# Mutating a nanobody against a four-helix bundle protein

The starting design was a 114-residue nanobody with no reliably modelled position on its target, a four-helix bundle protein from Campylobacterales. Every structure and binding outcome described here came from computation, not experiment.

Target sequence: MGVSKEENSKRLRYIRLLGRFISGIIAWLSKADHPTKEQYDQKVDMNFRFLEKNEAVKLYKDEYTELEALGQKILDFRAGDETIETIKEELFYAQNQLEKRINARRYKKSKHDNHANDGW

Starting nanobody: DVQLQESGGGLVQAGGSLRLSCAASGSVDDFSKMGWWRQAPGKEREFVARITSGGTKKLADSVKGRFTISIDSAENTLALQMNRLKPEDTAVYYCFAVNSYTYWGQGTQVTVSS

Computed backbone of the complex, before any changes:
Amino acid sequence: MGVSKEENSKRLRYIRLLGRFISGIIAWLSKADHPTKEQYDQKVDMNFRFLEKNEAVKLYKDEYTELEALGQKILDFRAGDETIETIKEELFYAQNQLEKRINARRYKKSKHDNHANDGW
Amino acid sequence: DVQLQESGGGLVQAGGSLRLSCAASGSVDDFSKMGWWRQAPGKEREFVARITSGGTKKLADSVKGRFTISIDSAENTLALQMNRLKPEDTAVYYCFAVNSYTYWGQGTQVTVSS
């Protein structure tokens, strides 16, 4: 139930590393010149193997988060029949929805914290 | 580490049938999906079929109605039943399986003569 300062720090590191994995794949998709499905599969496998070696990822893998769901979607597109265009559309949409959810949470927190004097 | 081994390829006349099998060193029930891709000489890889852990199947339009994908948990294999084969089905067929990683077999040759 309670989380130690050290354990909370490890969870935050996990979240950050997973986030970098996701954003790295999406950025690569945005910048690559006519990427192939083989290149996608290889890119994801390589970056995921590197990520999975990290101790924080090993400790917190399989915990539910919205970020893990997006990461799993990236993994699930490997060997699939989706075109690169479809993959880009779905991942960009999912990333945008996650950003909207995060921004909404920050807005609620900001409004709550500055309850008496929020002058937007 | 998972290893996949295809079998069942060979030479068959057009209109004939073949059944491909893919044996996995791990349990076939532990993958989120398994399936088949193929590659004809000088062509890019082409999706053939996949089945998810929930039992949902998808087949390429070019093989719908002729090919059937299934998992045999008792034999611990993935199968591809190929009926009414056409020369255009000639290719190396590769099995794949996905969990945290993507695994590929070495391929089995299917040749359909006219």

Residues are numbered sequentially along each chain, not by an antibody scheme. Each variant was made from, and compared with, the best design so far, called the reference.

## Val98→Ile, Asn99→Asp, Ser100→Ala and Thr102→Gly

For Val98→Ile, Asn99→Asp, Ser100→Ala and Thr102→Gly together, the predicted binding verdict was unfavorable. All four lay in CDR3, the nanobody's third binding loop, where they added a negative charge and removed two hydroxyl groups. Neither design had a dependable pose, so contacts could not explain the decline. The starting design remained the reference.

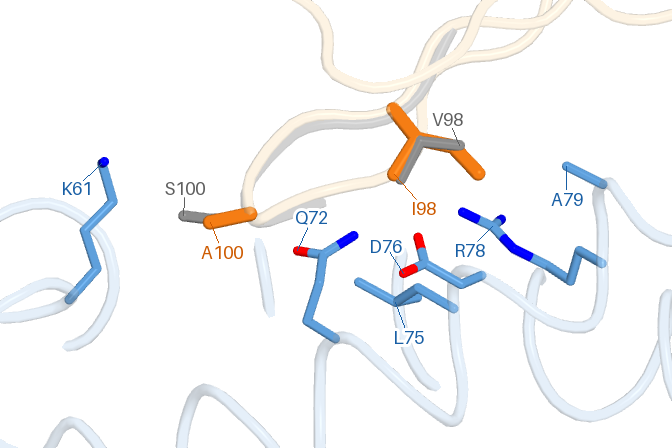
Ser100→Ala and Val98→Ile near target Gln72, Leu75, Asp76 and Arg78, with the old binder laid onto the new pose, old side chains gray, new ones orange and target residues blue. In every panel, a dashed line is a polar contact in that particular model; the text counts only contacts that most of the models share.

## Thr102→Ile

The predicted change in binding for Thr102→Ile was negligible. Replacing a hydroxyl with hydrocarbon made this CDR3 side chain larger and more hydrophobic, but the nanobody still had no settled position. The mutation was not kept.

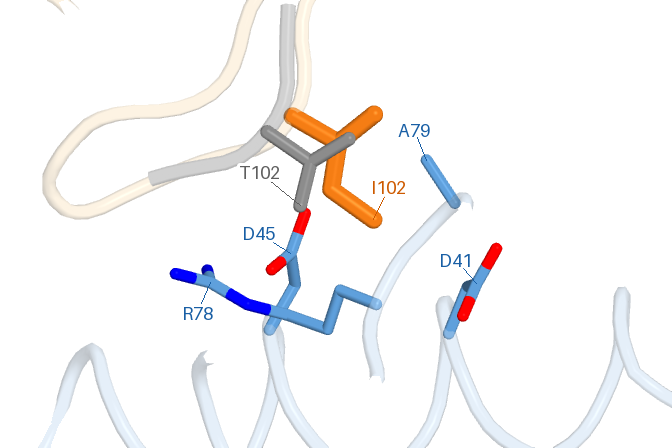
Thr102→Ile with target Asp41, Asp45, Arg78 and Ala79.

## Ser32→Ile, Phe96→Tyr, Val98→Ile and Thr102→Gly

With Ser32→Ile in CDR1 and Phe96→Tyr, Val98→Ile and Thr102→Gly in CDR3, predicted binding came out weaker than for the reference. Three side chains grew and one disappeared. Without a trustworthy pose on either side, no contact accounted for the result, and the set was dropped.

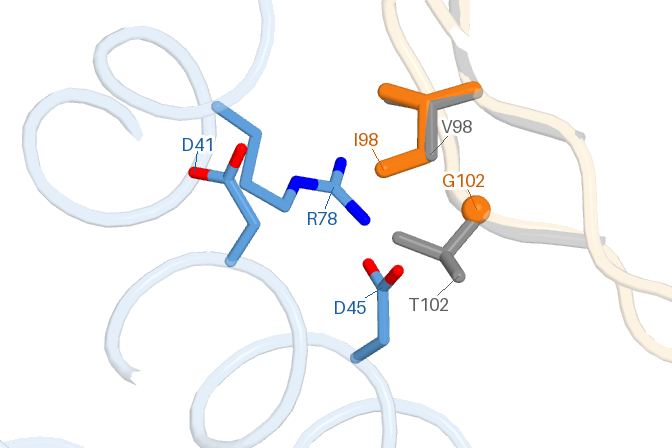
Val98→Ile and Thr102→Gly near target Asp41, Asp45 and Arg78, with the old binder laid onto the new pose.

## Val98→Ile, Ser100→Lys, Tyr101→Arg and Thr102→Val

When Val98→Ile, Ser100→Lys, Tyr101→Arg and Thr102→Val were introduced, the prediction was a large improvement in binding. A defined pose appeared. In CDR3, Ile98 rested against target Asp76 and Val102 against target Arg78. The nanobody's Lys100 lay against target Phe48, hydrogen-bonded to target Gln72 and made a backbone hydrogen bond with target Arg78. Its neighbor Arg101 sat near target Arg49, a potentially repulsive pairing.

Lysine can pack with its hydrocarbon stem while its tip donates hydrogen bonds, which may have suited this mixed surface. Still, no single mutation could take the credit. All four entered the new reference.

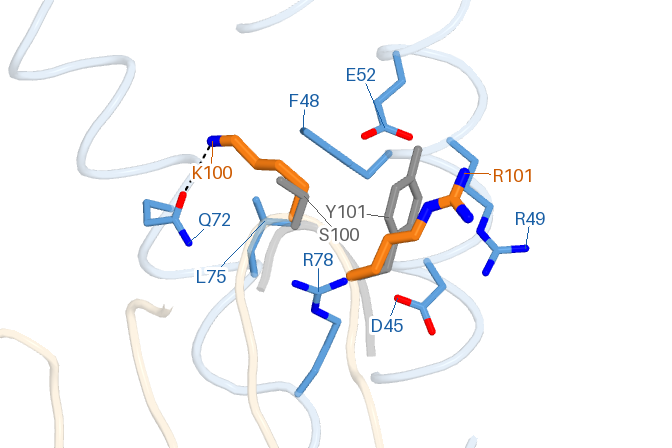
Ser100→Lys and Tyr101→Arg with target Phe48, Arg49, Glu52, Gln72 and Arg78.

## Phe96→His

Phe96→His left predicted affinity about unchanged. At the base of CDR3, phenylalanine had packed against target Ala79, whereas the smaller, more polar histidine only grazed it. The nanobody's framework Trp37 also lost its packing against Ala79 and its hydrogen bond to that residue's backbone. Meanwhile, Arg50 in CDR2 gained salt bridges with target Asp81 and Glu82. These changes may have cancelled out, and the reference kept Phe96.

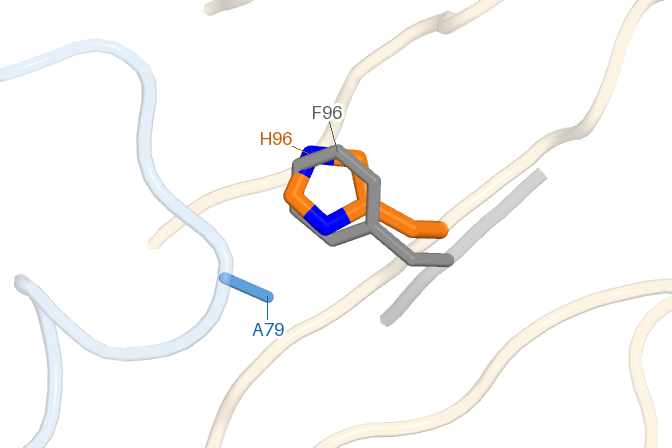
Phe96→His beside target Ala79.

## Phe96→Ser, Ile98→Glu, Lys100→Asn and Arg101→Tyr

Introducing Phe96→Ser, Ile98→Glu, Lys100→Asn and Arg101→Tyr sharply lowered predicted affinity. The pose became unreliable. The set replaced the CDR3 side chains that had packed against target Ala79, Asp76 and Phe48, and removed two positive charges. Glutamate at 98 would also have faced the negative Asp76. Any of these could have contributed, and none of the mutations was kept.

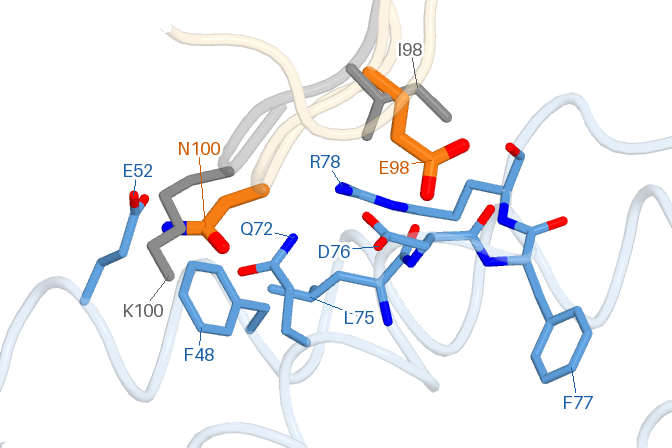
Ile98→Glu and Lys100→Asn near target Phe48, Gln72, Asp76 and Arg78, with the variant laid onto the earlier design's pose.

## Lys33→Trp

For Lys33→Trp, the predicted binding verdict was strongly unfavorable. This CDR1 lysine had lain against target Asp76 and hydrogen-bonded to its backbone, but with tryptophan the nanobody could not be placed with confidence. A rigid, uncharged ring system was probably a poor substitute for a flexible, positive side chain beside an acidic residue. Lys33 stayed.

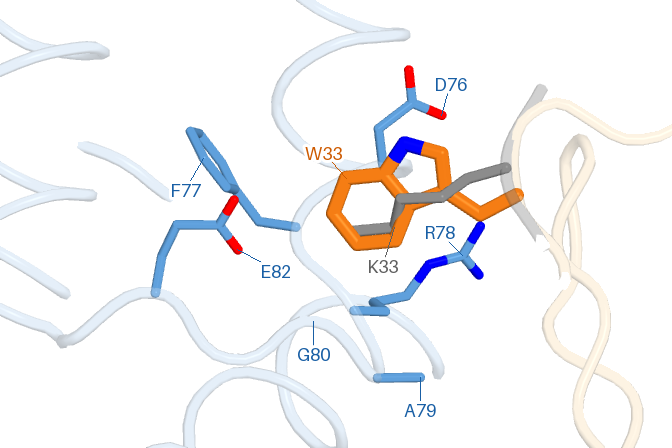
Lys33→Trp with target Asp76, Arg78, Ala79, Gly80 and Glu82.

## Asn99→Tyr

The predicted change in binding for Asn99→Tyr was a large decrease. The CDR3 asparagine had only brushed target Gln72 and Arg78, and tyrosine made no consistent target contact. The telling losses lay elsewhere: the nanobody's Ser32 and Lys100 both lost their hydrogen bonds to Gln72. The bulky ring may have disturbed the arrangement of the loops, a reminder that a residue with little direct contact can still matter. Asn99 was retained.

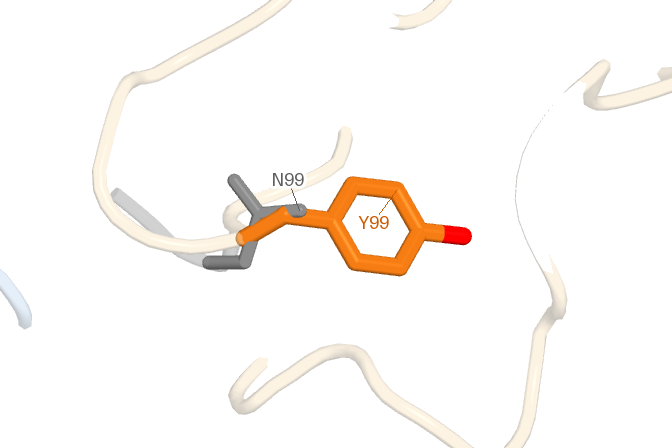
Asn99→Tyr, with no target residue close enough to be drawn.

## Phe96→Tyr

With Phe96→Tyr, predicted binding came out stronger than for the reference. Tyrosine packed against target Ala79, as phenylalanine had. It preserved the six-membered ring that histidine lacked and added a hydroxyl, but no new hydrogen bond appeared, so the contacts left the gain unexplained. This variant became the reference. Although the mutation had appeared in an earlier unsuccessful set, it helped when made alone on this background.

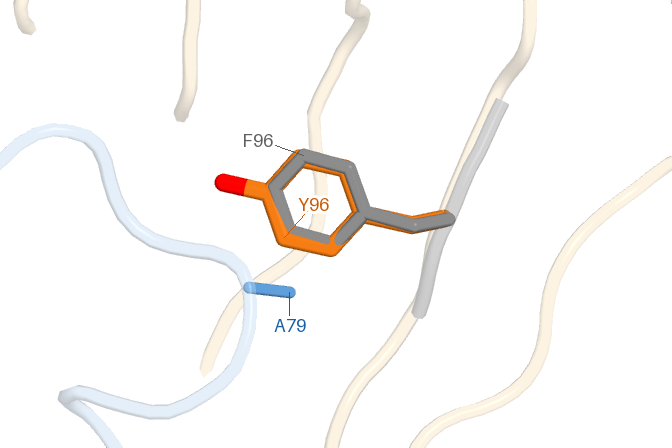
Phe96→Tyr beside target Ala79.

## Arg101→Lys

When Arg101→Lys was introduced, the prediction was essentially no change in binding. In the current reference, this CDR3 arginine formed a salt bridge with target Glu52. The shorter lysine made only glancing contact with Glu52 and target Arg78. Elsewhere, the nanobody's Ser32 gained packing against target Gln72, and Lys33 gained a salt bridge with target Glu82, perhaps offsetting the loss. The reference kept Arg101.

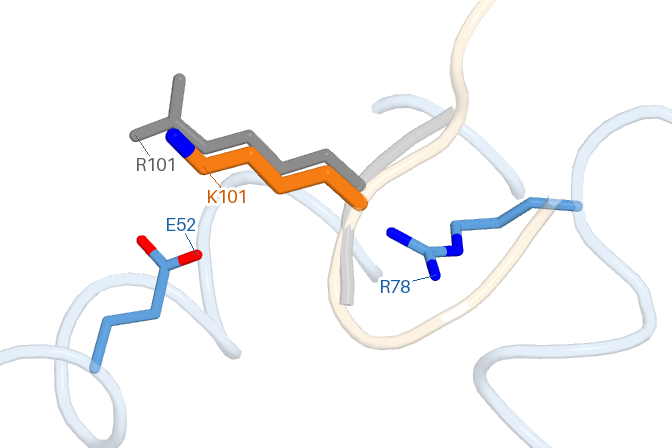
Arg101→Lys with target Glu52 and Arg78.

## Ser32→Pro

Ser32→Pro cut predicted affinity steeply. The CDR1 serine had hydrogen-bonded to target Gln72 and Asp76, and the variant had no dependable pose. Proline has neither a hydroxyl nor a backbone NH to donate, and it restricts the backbone's shape. Lost hydrogen bonds, a distorted loop or both could have been responsible. Ser32 stayed.

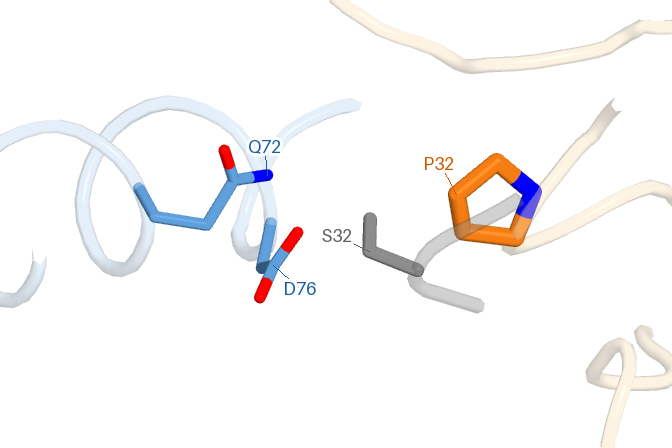
Ser32→Pro with target Gln72 and Asp76.

## Lys58→Asp

Introducing Lys58→Asp greatly lowered predicted affinity. In CDR2, lysine had packed against target Asp81 and formed a salt bridge with it. After the charge reversal, no reliable pose remained. Aspartate would have offered a short, negative side chain to another carboxylate, probably turning attraction into repulsion. The mutation was discarded.

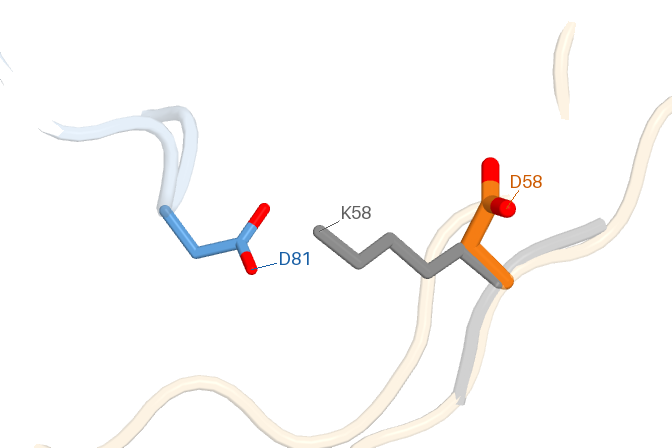
Lys58→Asp near target Asp81, with the variant laid onto the earlier design's pose.

## Lys33→Arg

For Lys33→Arg, the predicted binding verdict was favorable. Arginine kept this CDR1 position's hydrogen bond to the backbone of target Asp76, gave up the packing against that residue and added a salt bridge with target Glu82. The nanobody's Arg50 also gained salt bridges with target Asp81 and Glu82, and Ser32 gained packing against target Gln72.

Unlike tryptophan, arginine preserved charge and flexibility, and its longer reach and broad guanidinium group plausibly helped it span Asp76 and Glu82. This variant became the reference.

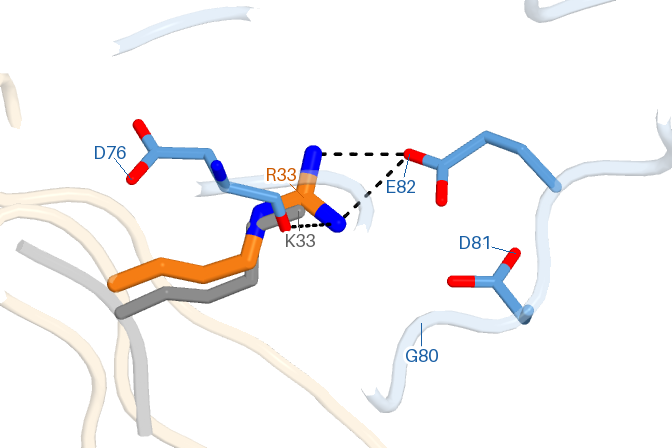
Lys33→Arg with target Asp76, Gly80, Asp81 and Glu82.

## Ser32→Leu, Tyr96→Asn, Ile98→Thr and Arg101→Met

The predicted change in binding for Ser32→Leu, Tyr96→Asn, Ile98→Thr and Arg101→Met was a large decrease. The nanobody's placement became uncertain. Leucine lacked the hydroxyl of Ser32, which had hydrogen-bonded to target Gln72 and Asp76, and methionine could not maintain the salt bridge with target Glu52. Smaller, polar residues replaced Ile98, which had packed against Asp76, and Tyr96, by now only lightly touching target Ala79. The effects could not be separated, and the reference stood.

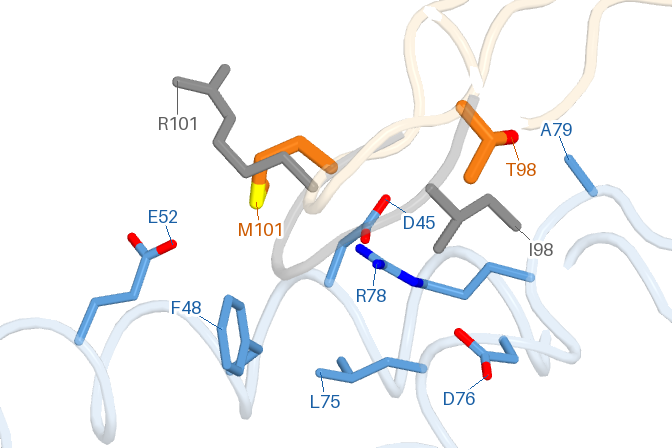
Arg101→Met and Ile98→Thr with target Glu52, Leu75, Asp76 and Arg78.

## Lys100→Ser

With Lys100→Ser, predicted binding came out far weaker than for the reference. The CDR3 lysine had packed against target Phe48 and made a backbone hydrogen bond with target Arg78. Restoring the original serine was enough to leave the pose unresolved.

This isolated one member of the earlier successful CDR3 set. Serine could in principle make the same backbone bond, so the lysine's long stem, its charge or both probably mattered. Lys100 was retained.

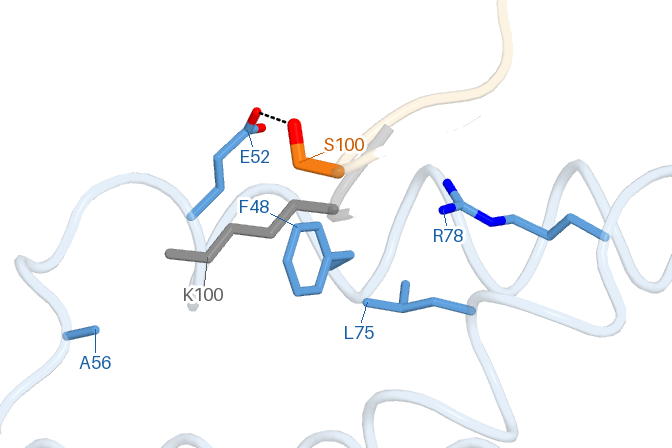
Lys100→Ser with target Phe48, Glu52, Leu75 and Arg78.

## Val28→Ile, Thr56→Ile, Ile98→Val and Lys100→Ser

When Val28→Ile, Thr56→Ile, Ile98→Val and Lys100→Ser were introduced, the prediction was a severe impairment of binding. No credible pose emerged. Val28 in CDR1 and Thr56 in CDR2 had made no lasting target contact, while the CDR3 mutations shortened the side chains resting on target Asp76 and Phe48. Since Lys100→Ser alone had caused a large drop, the variant said little about the other three. None was kept.

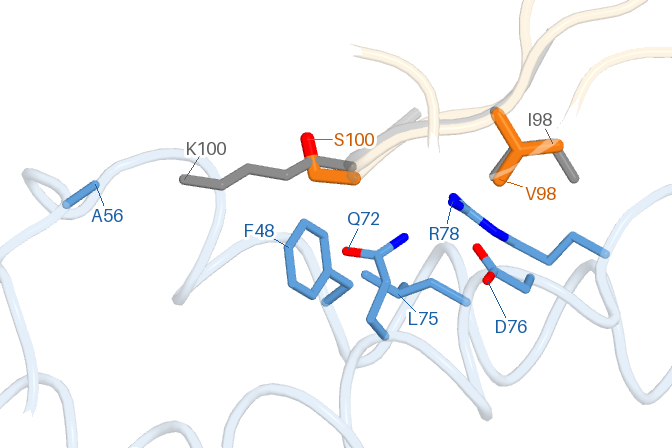
Lys100→Ser and Ile98→Val near target Phe48, Leu75, Asp76 and Arg78, with the variant laid onto the earlier design's pose.

## Arg33→Lys, Lys100→Ser, Arg101→Tyr and Val102→Thr

Together, Arg33→Lys, Lys100→Ser, Arg101→Tyr and Val102→Thr reduced predicted affinity substantially. These reversions left no well-defined pose. They replaced the residues that had formed salt bridges with target Glu82 and Glu52 and packed against target Phe48 and Arg78. Losing Lys100 could again have been sufficient, so the cost of the others remained unclear. The reference was unchanged.

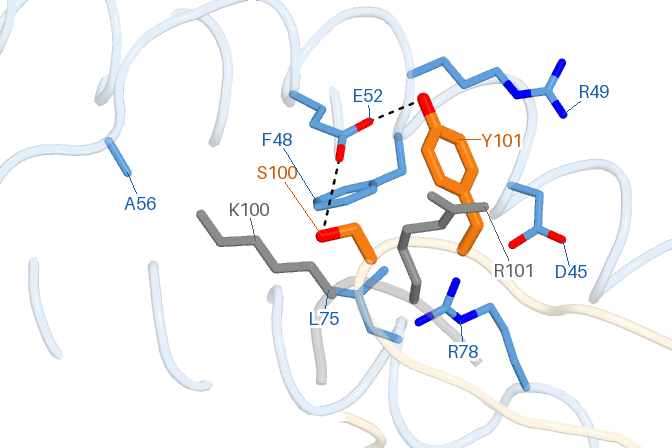
Lys100→Ser and Arg101→Tyr with target Phe48, Arg49, Glu52 and Arg78.

## The final design

The best design overall carried Lys33→Arg, Phe96→Tyr, Val98→Ile, Ser100→Lys, Tyr101→Arg and Thr102→Val. Its predicted binding was far better than that of the start, though its interface was modelled with only moderate confidence.

Final nanobody: DVQLQESGGGLVQAGGSLRLSCAASGSVDDFSRMGWWRQAPGKEREFVARITSGGTKKLADSVKGRFTISIDSAENTLALQMNRLKPEDTAVYYCYAINKRVYWGQGTQVTVSS

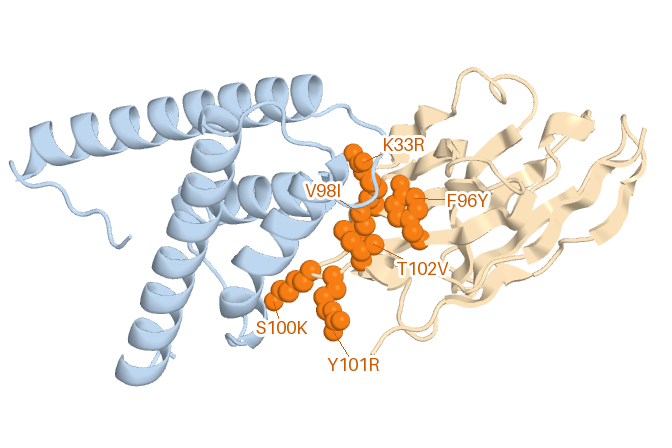
The whole final complex, with the target pale blue, the binder pale orange and side chains that differ from the start shown as orange spheres.

## What this target wants from a binder

The modelled site combined the target's helical residues Phe48, Glu52, Gln72, Leu75 and Asp76 with its loop from Arg78 to Glu82. The predictions favored long, positive side chains facing its acidic residues: nanobody Arg33 at Glu82, Arg50 at Asp81 and Glu82, and Lys58 at Asp81. Arg101 paired with Glu52, though lysine served about equally well.

Along the helices, the predictions favored nanobody Lys100 against target Phe48 and a small hydrogen-bonding Ser32 at target Gln72 and Asp76. The nanobody's compact Asn99 made backbone hydrogen bonds with target Gln72 and Arg78, and tyrosine was the best residue tried at binder position 96.

Hydrophobic binder residues completed the interface, although their individual contributions were not isolated. Ile98 packed against target Asp76 and Val102 against Arg78. From the framework, Trp104 met target Ala79, Phe47 met Asp81, and Trp37 covered Gly80 and Asp81 while hydrogen-bonding to the Ala79 backbone.

The predictions argued against a negative charge at binder position 58, tryptophan at 33, tyrosine at 99, proline at 32 and shortening Lys100 to serine. They favored a binder that keeps its loop hydrogen bonds, packs closely and meets the target's carboxylates with positive charge.